# Designing a minibinder against a Bacillaceae GNAT acetyltransferase

The site on this GNAT family acetyltransferase poses a problem of mixed chemistry. A proline-rich loop, flanked by acidic side chains, lies beside strands bearing both hydrophobic and polar residues. A 68-residue minibinder has to cover the greasy surfaces without leaving charged groups buried and unpaired. Every structure and binding effect described here is a computational prediction, not a measurement.

Target sequence: MIQQIKTIQTLPKATIEQLHALQQLSYTSEQQLLTIDPFPPLLETINALATSADALIIRLESGQIVGFLQYDSTREDVVINKLVVHPDYFRQGIGSDLLETLIEDKRNTSIQVETAAKNTPAIKLYQKYGFHKAAQFYAAEGLQLLRLVRP

Starting binder: MSEEERKLNALVERAKKRFEEEGIEISDEEIRKTLDVMVAARDHLGLKNMSDEELIEGYVQRYKEKHS

The two are predicted to dock like this:
């Protein structure tokens, strides 16, 4: 089941806690892939998440949140800020379902995302859905980023 | 001095103060290098709502965990 949320700020605290727990699991896997320590996505507090004005697309499986896509649509372009999938649900199309939902909802709007150049699974997923590399740069020593855009 | 560099200098000073409060000796150079990466990751990996204070506190606590 897919749920679309206009802003994180409207969610009950219990739901925020579930989203935070899920991103901790996903970011632990991502940290190991990227070998960045401290890894700021793991440092985001529940309170910091709760104050976000971003929108969400949530994927549920039997009442459990198994993935979510967090994005900012307050500007001319849509910006994907997070794409989080529960590690036990990898390769079950959760990321694809979330991204397809966003693309269908925002079909007349450019969508962009920045991700670490080493995050090959995420990059392949984005490219499958028509995102292309618009920039590649070092944001800091040891952190190479890609900006991907779907026109 | 650029605005970006001035902001990073201020962040380094705040982090150093927090480390000193915890009794931790750490060089300005190590703090600066780590914070430079952390700010970039926050800004580009979808965490712009995370405050500088939260970033610094997370750094200090992670450092303590790693060196305990």
């Amino acid at each position: 089941m897919i749920q679309q949320i206009k802003t994180i700020q409207t969610l009950p605290k219990a739901t925020i806690e579930q989203l935070h727990a899920l991103q901790q699991l996903s970011y632990t896997s991502e940290q190991q892939l990227l070998t960045i320590d401290p890894f700021p996505p793991l440092l985001e507090t529940i309170n910091a998440l709760a104050t976000s004005a971003d929108a969400l697309i949530i994927r549920l499986e039997s009442g459990q949140i198994v993935g979510f896509l967090q994005y900012d649509s307050t500007r001319e372009d849509v910006v994907i800020n997070k794409l989080v999938v529960h590690p036990d649900y990898f390769r079950q199309g959760i990321g694809s379902d979330l991204l397809e939902t966003l693309i269908e909802d925002k079909r007349n709007t450019s969508i962009q995302v920045e991700t670490a150049a080493k995050n090959t699974p995420a990059i392949k997923l984005y490219q499958k859905y028509g995102f292309h590399k618009a920039a590649q740069f070092y944001a800091a020593e040891g952190l190479q980023l890609l900006r991907l855009v779907r026109p | 001095m650029s605005e970006e560099e001035r902001k990073l200098n201020a962040l380094v000073e705040r982090a150093k103060k927090r480390f000193e409060e915890e009794g931790i000796e750490i060089s300005d150079e190590e703090i600066r290098k780590t914070l430079d990466v952390m700010v970039a990751a926050r800004d580009h990996l979808g965490l712009k709502n995370m405050s500088d204070e939260e970033l610094i506190e997370g750094y200090v606590q992670r450092y303590k965990e790693k060196h305990s």

The binder initially meets the site with helix 2, helix 3 and the loop between them. Each design is made from the running best and compared with it, and its mutations are carried forward only if it improves on it.

## Helices 2 and 3 against the target's loop and strands

The binder with A40P and L47Y should bind less avidly than the running best, by prediction. Its residue 40 moves from the target's Ala139 to Ala140. In the binder's loop, Leu47 lies against the target's Pro40, Pro41 and Glu44, whereas tyrosine keeps only Pro40. Either a proline straining the helix or an ill-fitting ring could be responsible.

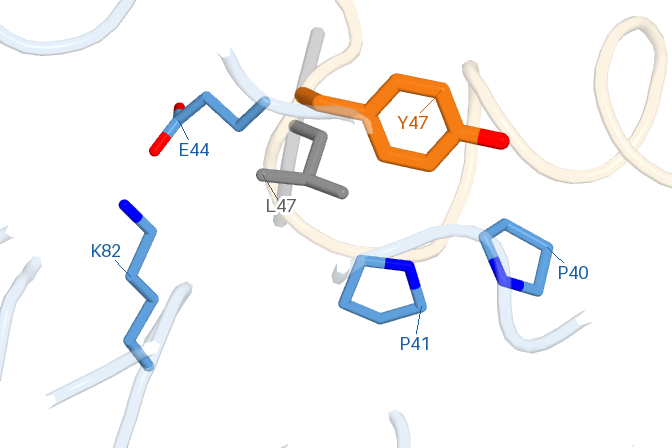
L47Y beside the target's Pro40, Pro41, Glu44 and Lys82, with the old side chain gray, the new one orange and target residues blue. Throughout, dashed lines are the polar contacts of just the one model drawn; the discussion ignores those that don't recur across predictions.

For Y59F, the predicted binding outlook is neutral. Either ring on helix 3 only grazes the target's Pro38 and Leu43, so the hydroxyl seems dispensable here.

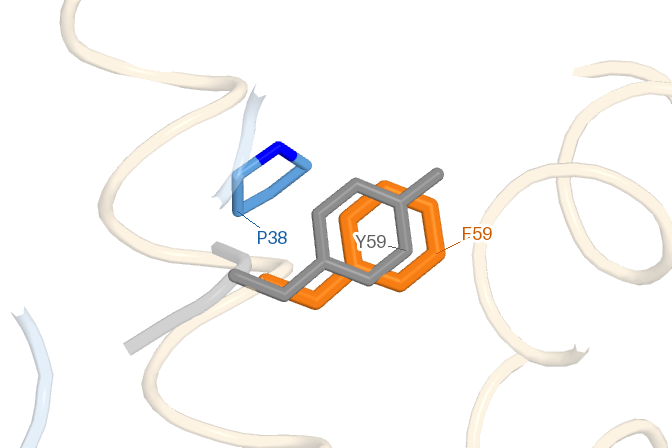
Y59F with the target's Pro38.

The modelled interaction of the H44E variant loses much strength against the running best. The binder's His44, on helix 2, hydrogen-bonds to the target's Glu114 and rests against Phe137 and Leu145. With glutamate, no reliable pose emerges, plausibly because one carboxylate now faces another in partly hydrophobic surroundings.

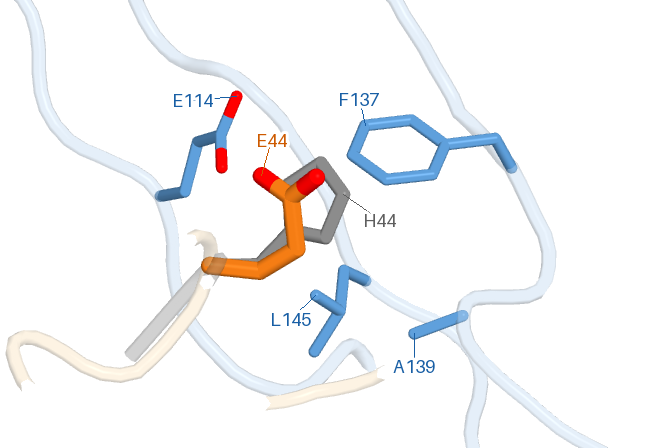
H44E with the target's Glu114, Phe137, Ala139 and Leu145.

The binder with D36E is expected to bind about as avidly as the running best. Both acids merely brush the target's Ala140 from helix 2, leaving the extra methylene little to do.

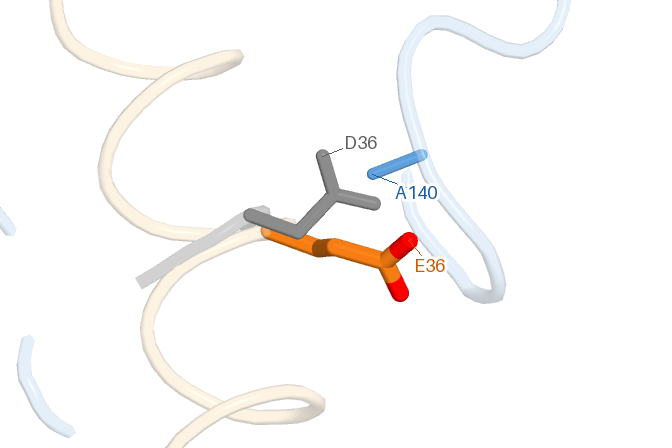
D36E with the target's Ala140.

G58A has a negative predicted outlook. The new methyl on helix 3 reaches the target's Leu43, which glycine hardly touches. However, the binder's Met38 and Leu55 lose the target's Pro38 and Pro40 respectively, and its Arg62 loses a salt bridge to the target's Asp37. The methyl may wedge the surfaces apart.

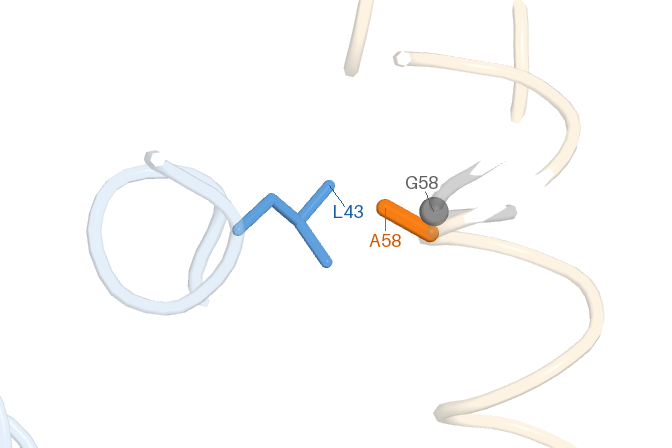
G58A with the target's Leu43.

The A41G variant roughly keeps the computed strength of the running best. Removing this methyl from helix 2 loosens contact with the target's Pro40, but the binder's Val37 settles against the target's Pro38, Pro40 and Leu143, perhaps compensating.

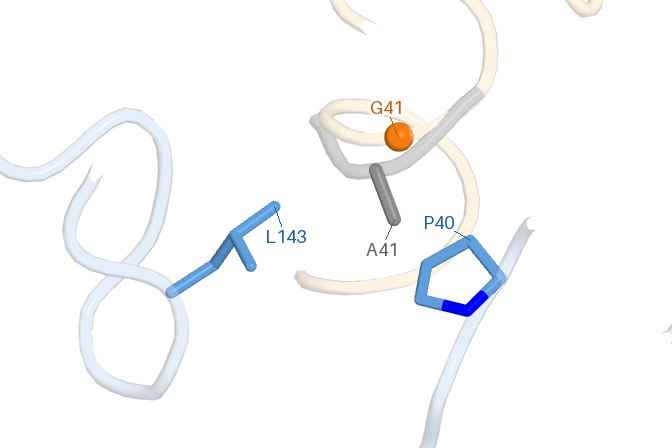
A41G with the target's Pro40 and Leu143.

With V37W, R42F and G46L together, the binder is predicted to bind far less avidly. The original residues, in helix 2 and the following loop, touch the target only lightly, and the variant cannot be placed with confidence. Three bulky hydrophobes may crowd the interface, though none can be singled out.

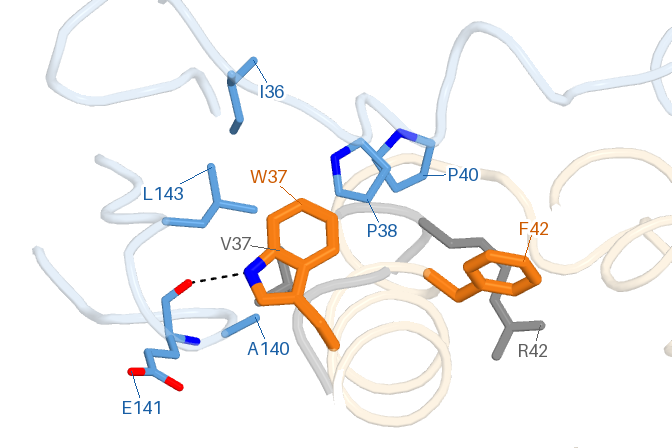
V37W and R42F with the target's Ile36, Pro38, Pro40, Ala140, Glu141 and Leu143.

## The binder's connecting loop and its flanks

For H44N, N49A and Y59H combined, the predicted outlook is positive, and this design becomes the running best. The binder's Asn44 keeps the target's Phe137 but gives up Glu114 and Leu145. Its Ala49 cannot make asparagine's hydrogen bonds to the target's Thr51 and Ala48 backbone, and its His59 just skims the target's Leu43. The pose shifts, bringing the binder's Val37 onto the target's Pro38, Pro40 and Ala140. These contacts do not reveal which mutation helps.

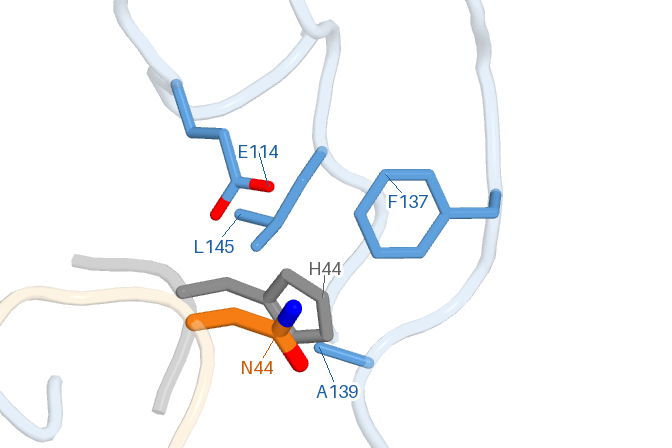
H44N with the target's Glu114, Phe137, Ala139 and Leu145.

The L47I, E65R variant loses much of that modelled strength. In the running best, the binder's Leu47 covers the target's Pro40 and Glu44, and its Glu65 on helix 3 hydrogen-bonds to the target's Gln24. The variant has no dependable pose, and either the altered branching or the charge reversal might be the cause.

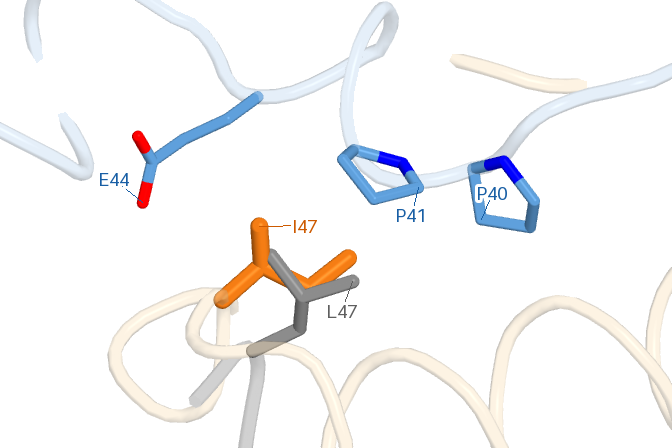
L47I with the target's Pro40, Pro41 and Glu44.

The binder with L47A is expected to bind less avidly than the running best. Alanine keeps the target's Pro40 and adds Pro41 but lets go of Glu44. The pose moves and the binder's Val37 leaves the target's Pro38 and Pro40, suggesting that leucine helps support this arrangement.

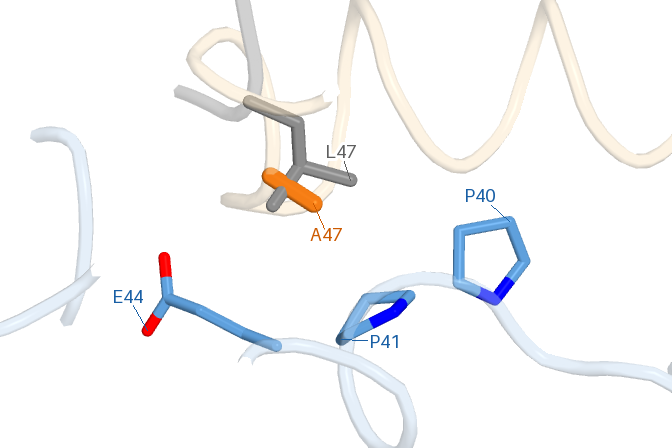
L47A with the target's Pro40, Pro41 and Glu44.

E57R has a strongly negative predicted outlook. The binder's Glu57, on helix 3, scarcely meets the target's Thr45, yet arginine leaves no credible pose. The contacts do not explain this.

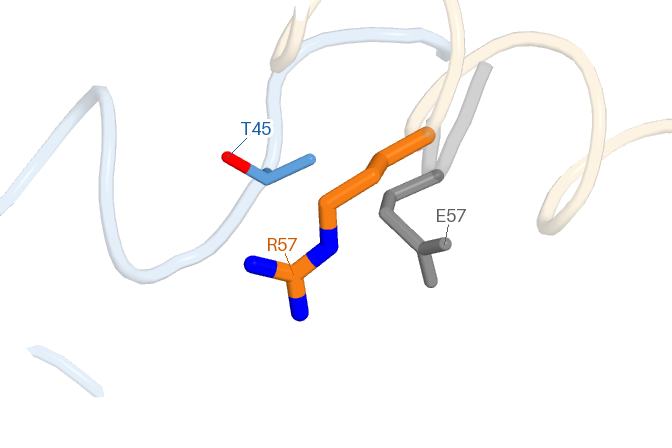
E57R with the target's Thr45.

## The helical faces near the target's Pro38 and Leu43

The variant carrying V37Y, N44Y and H59F falls far below the running best in computed strength. The binder's Tyr37 trades the target's Pro40 and Ala140 for Ile36 and hydrogen bonds to the backbone of Asp37 and Pro38. Its Tyr44 spreads from the target's Phe137 across Glu114, Ala139 and Leu145, while its Phe59, like histidine, only grazes the target's Leu43. Broader contact does not ensure a better prediction.

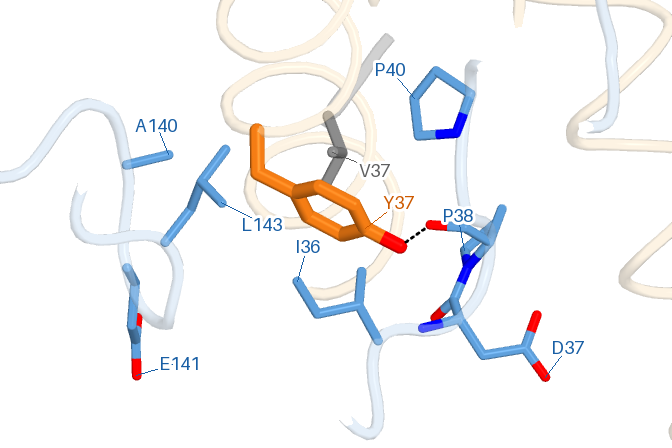
V37Y with the target's Ile36, Asp37, Pro38, Pro40, Ala140, Glu141 and Leu143.

The binder with E54Y is predicted to bind far less avidly. Its Glu54, on helix 3, hydrogen-bonds to the target's Asn47, and with tyrosine the pose is uncertain. A large ring may be a poor substitute at this polar edge.

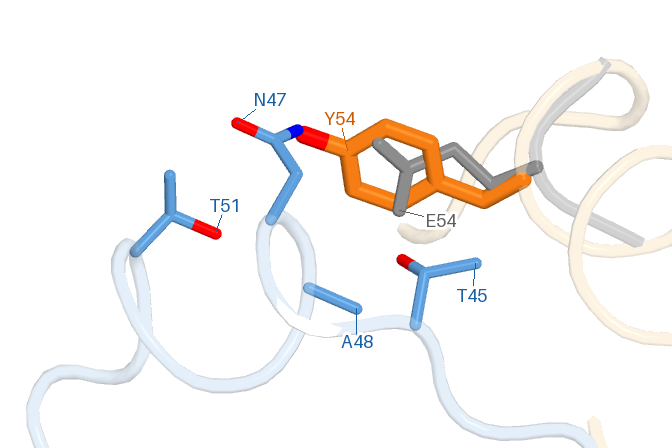
E54Y, laid onto the earlier design's pose, with the target's Thr45, Asn47, Ala48 and Thr51.

For H59F alone, the predicted outlook is strongly negative. Where histidine skims the target's Leu43, phenylalanine lies against Pro38, and the shifted binder loses Val37's contacts with the target's Pro38 and Pro40. Since phenylalanine is tolerated in the starting binder, its cost probably depends on the surrounding sequence. This mutation could also account for the triple aromatic design's decline.

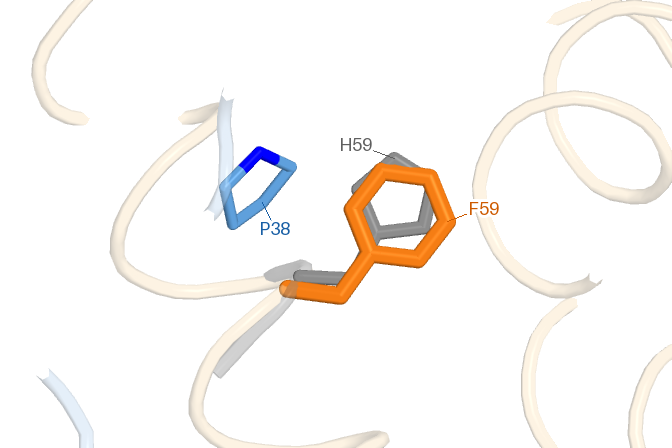
H59F with the target's Pro38, the old binder laid onto the new pose.

The modelled interaction of the H59Q, R62Q variant loses much strength. Residue 59 stays marginal. The binder's Gln62 still touches the target's Leu42 and Leu43 but lacks arginine's hydrogen bonds to Thr28 and Gln31. Lost reach and charge are a plausible cause, though the mutations are not separated.

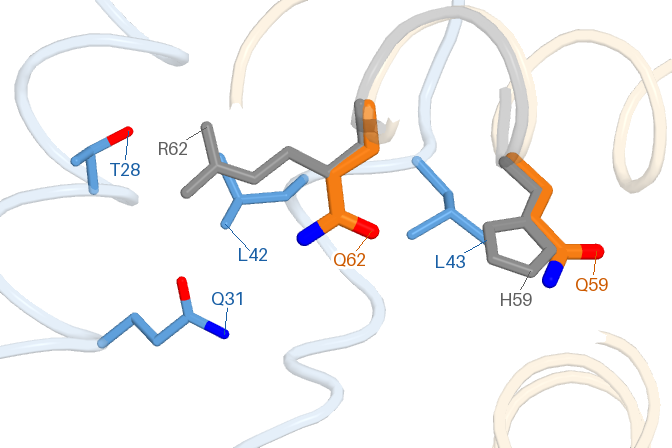
R62Q and H59Q with the target's Thr28, Gln31, Leu42 and Leu43.

The binder with N44H and H59Y is expected to bind more avidly, and it becomes the running best. The pose shifts: the binder's His44 adds the target's Leu145 and the Glu114 hydrogen bond to the Phe137 contact, and its Tyr59 moves onto the target's Pro38. Both mutations restore starting residues, leaving N49A as the only difference from the start. That mutation therefore carries the net gain, although the contacts do not show why shedding its hydrogen bonds helps.

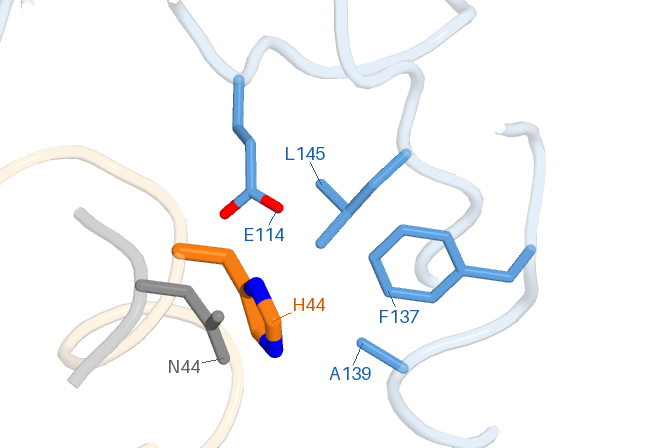
N44H with the target's Glu114, Phe137, Ala139 and Leu145.

## Around the target's Pro40

For R42N with D43S, the predicted outlook is strongly negative. On helix 2, the binder's Arg42 leans on the target's Pro40 and its Asp43 brushes the target's Glu114. Neither shorter replacement holds a steady contact, and the pose shifts, with the binder's Leu45 leaving the target's Phe39. Either mutation could contribute.

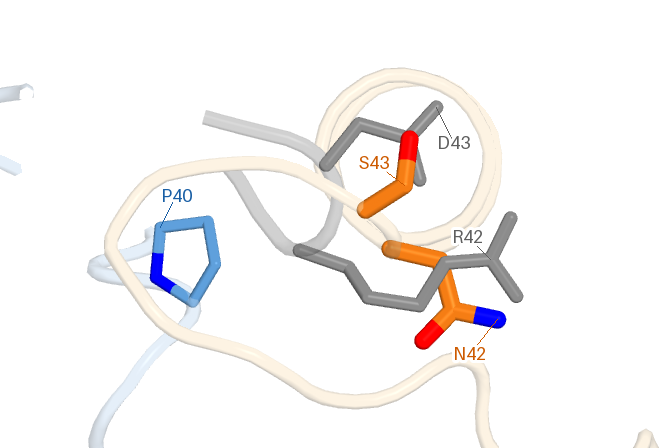
R42N and D43S with the target's Pro40.

The L47A variant, made on the present background, gains computed strength and becomes the running best. Leucine here touches the target's Pro41 and Glu44, while alanine sits against both Pro40 and Pro41. The binder's Ala41, Leu45 and Lys48 also gain contacts with the target's Phe39, Leu145 and Asn81 respectively, the last a hydrogen bond. A smaller residue may let the loop seat more closely in this pose, a benefit not seen alongside the binder's Asn44 and His59.

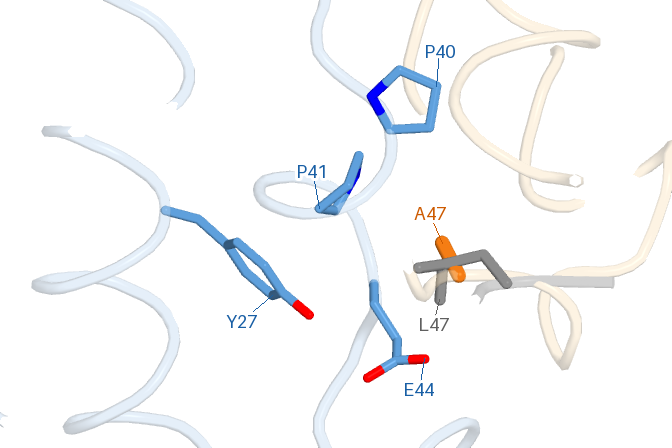
L47A with the target's Tyr27, Pro40, Pro41 and Glu44.

The binder with R42L is predicted to bind far less avidly. Leucine touches the target's Pro40 just as arginine does, but the binder's Ala47 loses the target's Pro40 and Pro41, and its Ala41 loses Phe39. Arginine's length or its charge near an acidic loop may matter, which would fit the declines with phenylalanine and asparagine too.

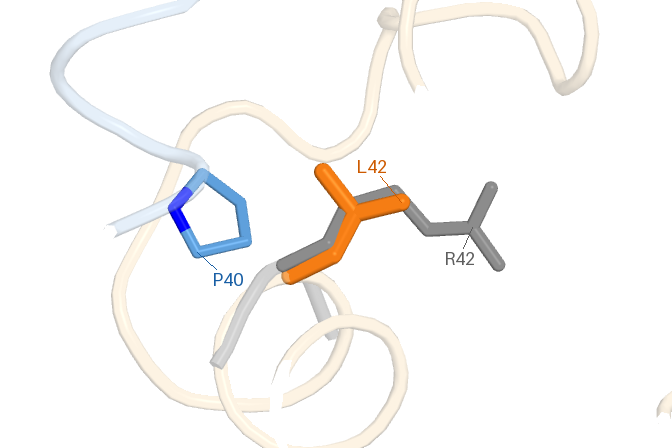
R42L with the target's Pro40.

## What this target wants

The best design overall carries L47A and N49A. Its modelled interface is confident, and it is predicted to bind far more strongly than the starting binder.

Best binder: MSEEERKLNALVERAKKRFEEEGIEISDEEIRKTLDVMVAARDHLGAKAMSDEELIEGYVQRYKEKHS

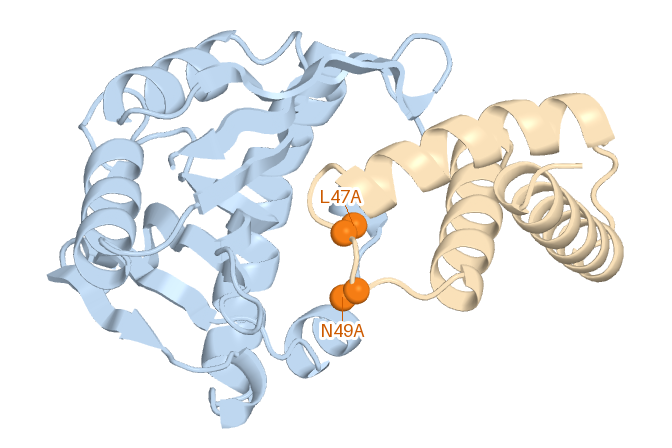
The whole final complex, with the target pale blue, the binder pale orange and the side chains that differ from the start as orange spheres.

The predictions favor a close, largely nonpolar fit over the target's Pro38, Phe39, Pro40 and Pro41, supplied by the binder's Thr34, Met38, Ala41, Ala47, Met50 and Leu55. On the strands, they favor the binder's His44, whose ring covers the target's Phe137 and Leu145 while hydrogen-bonding to Glu114, with the binder's Leu45 against the target's Leu143 and Leu145. At the edges, the binder's Arg62 and Lys66 pair with the target's Asp37, and its Lys48 reaches the target's Asn81.

Elsewhere in the binder, the predictions favor arginine at 42, glycine at 58, alanine at 49 and, with His44 and Tyr59 present, alanine at 47. They disfavor an acid at 44, replacing Glu54 with tyrosine or Glu57 with arginine, and adding several bulky side chains at once. Because positions 47 and 59 respond differently in different backgrounds, a mutation there is worth retesting whenever the pose moves.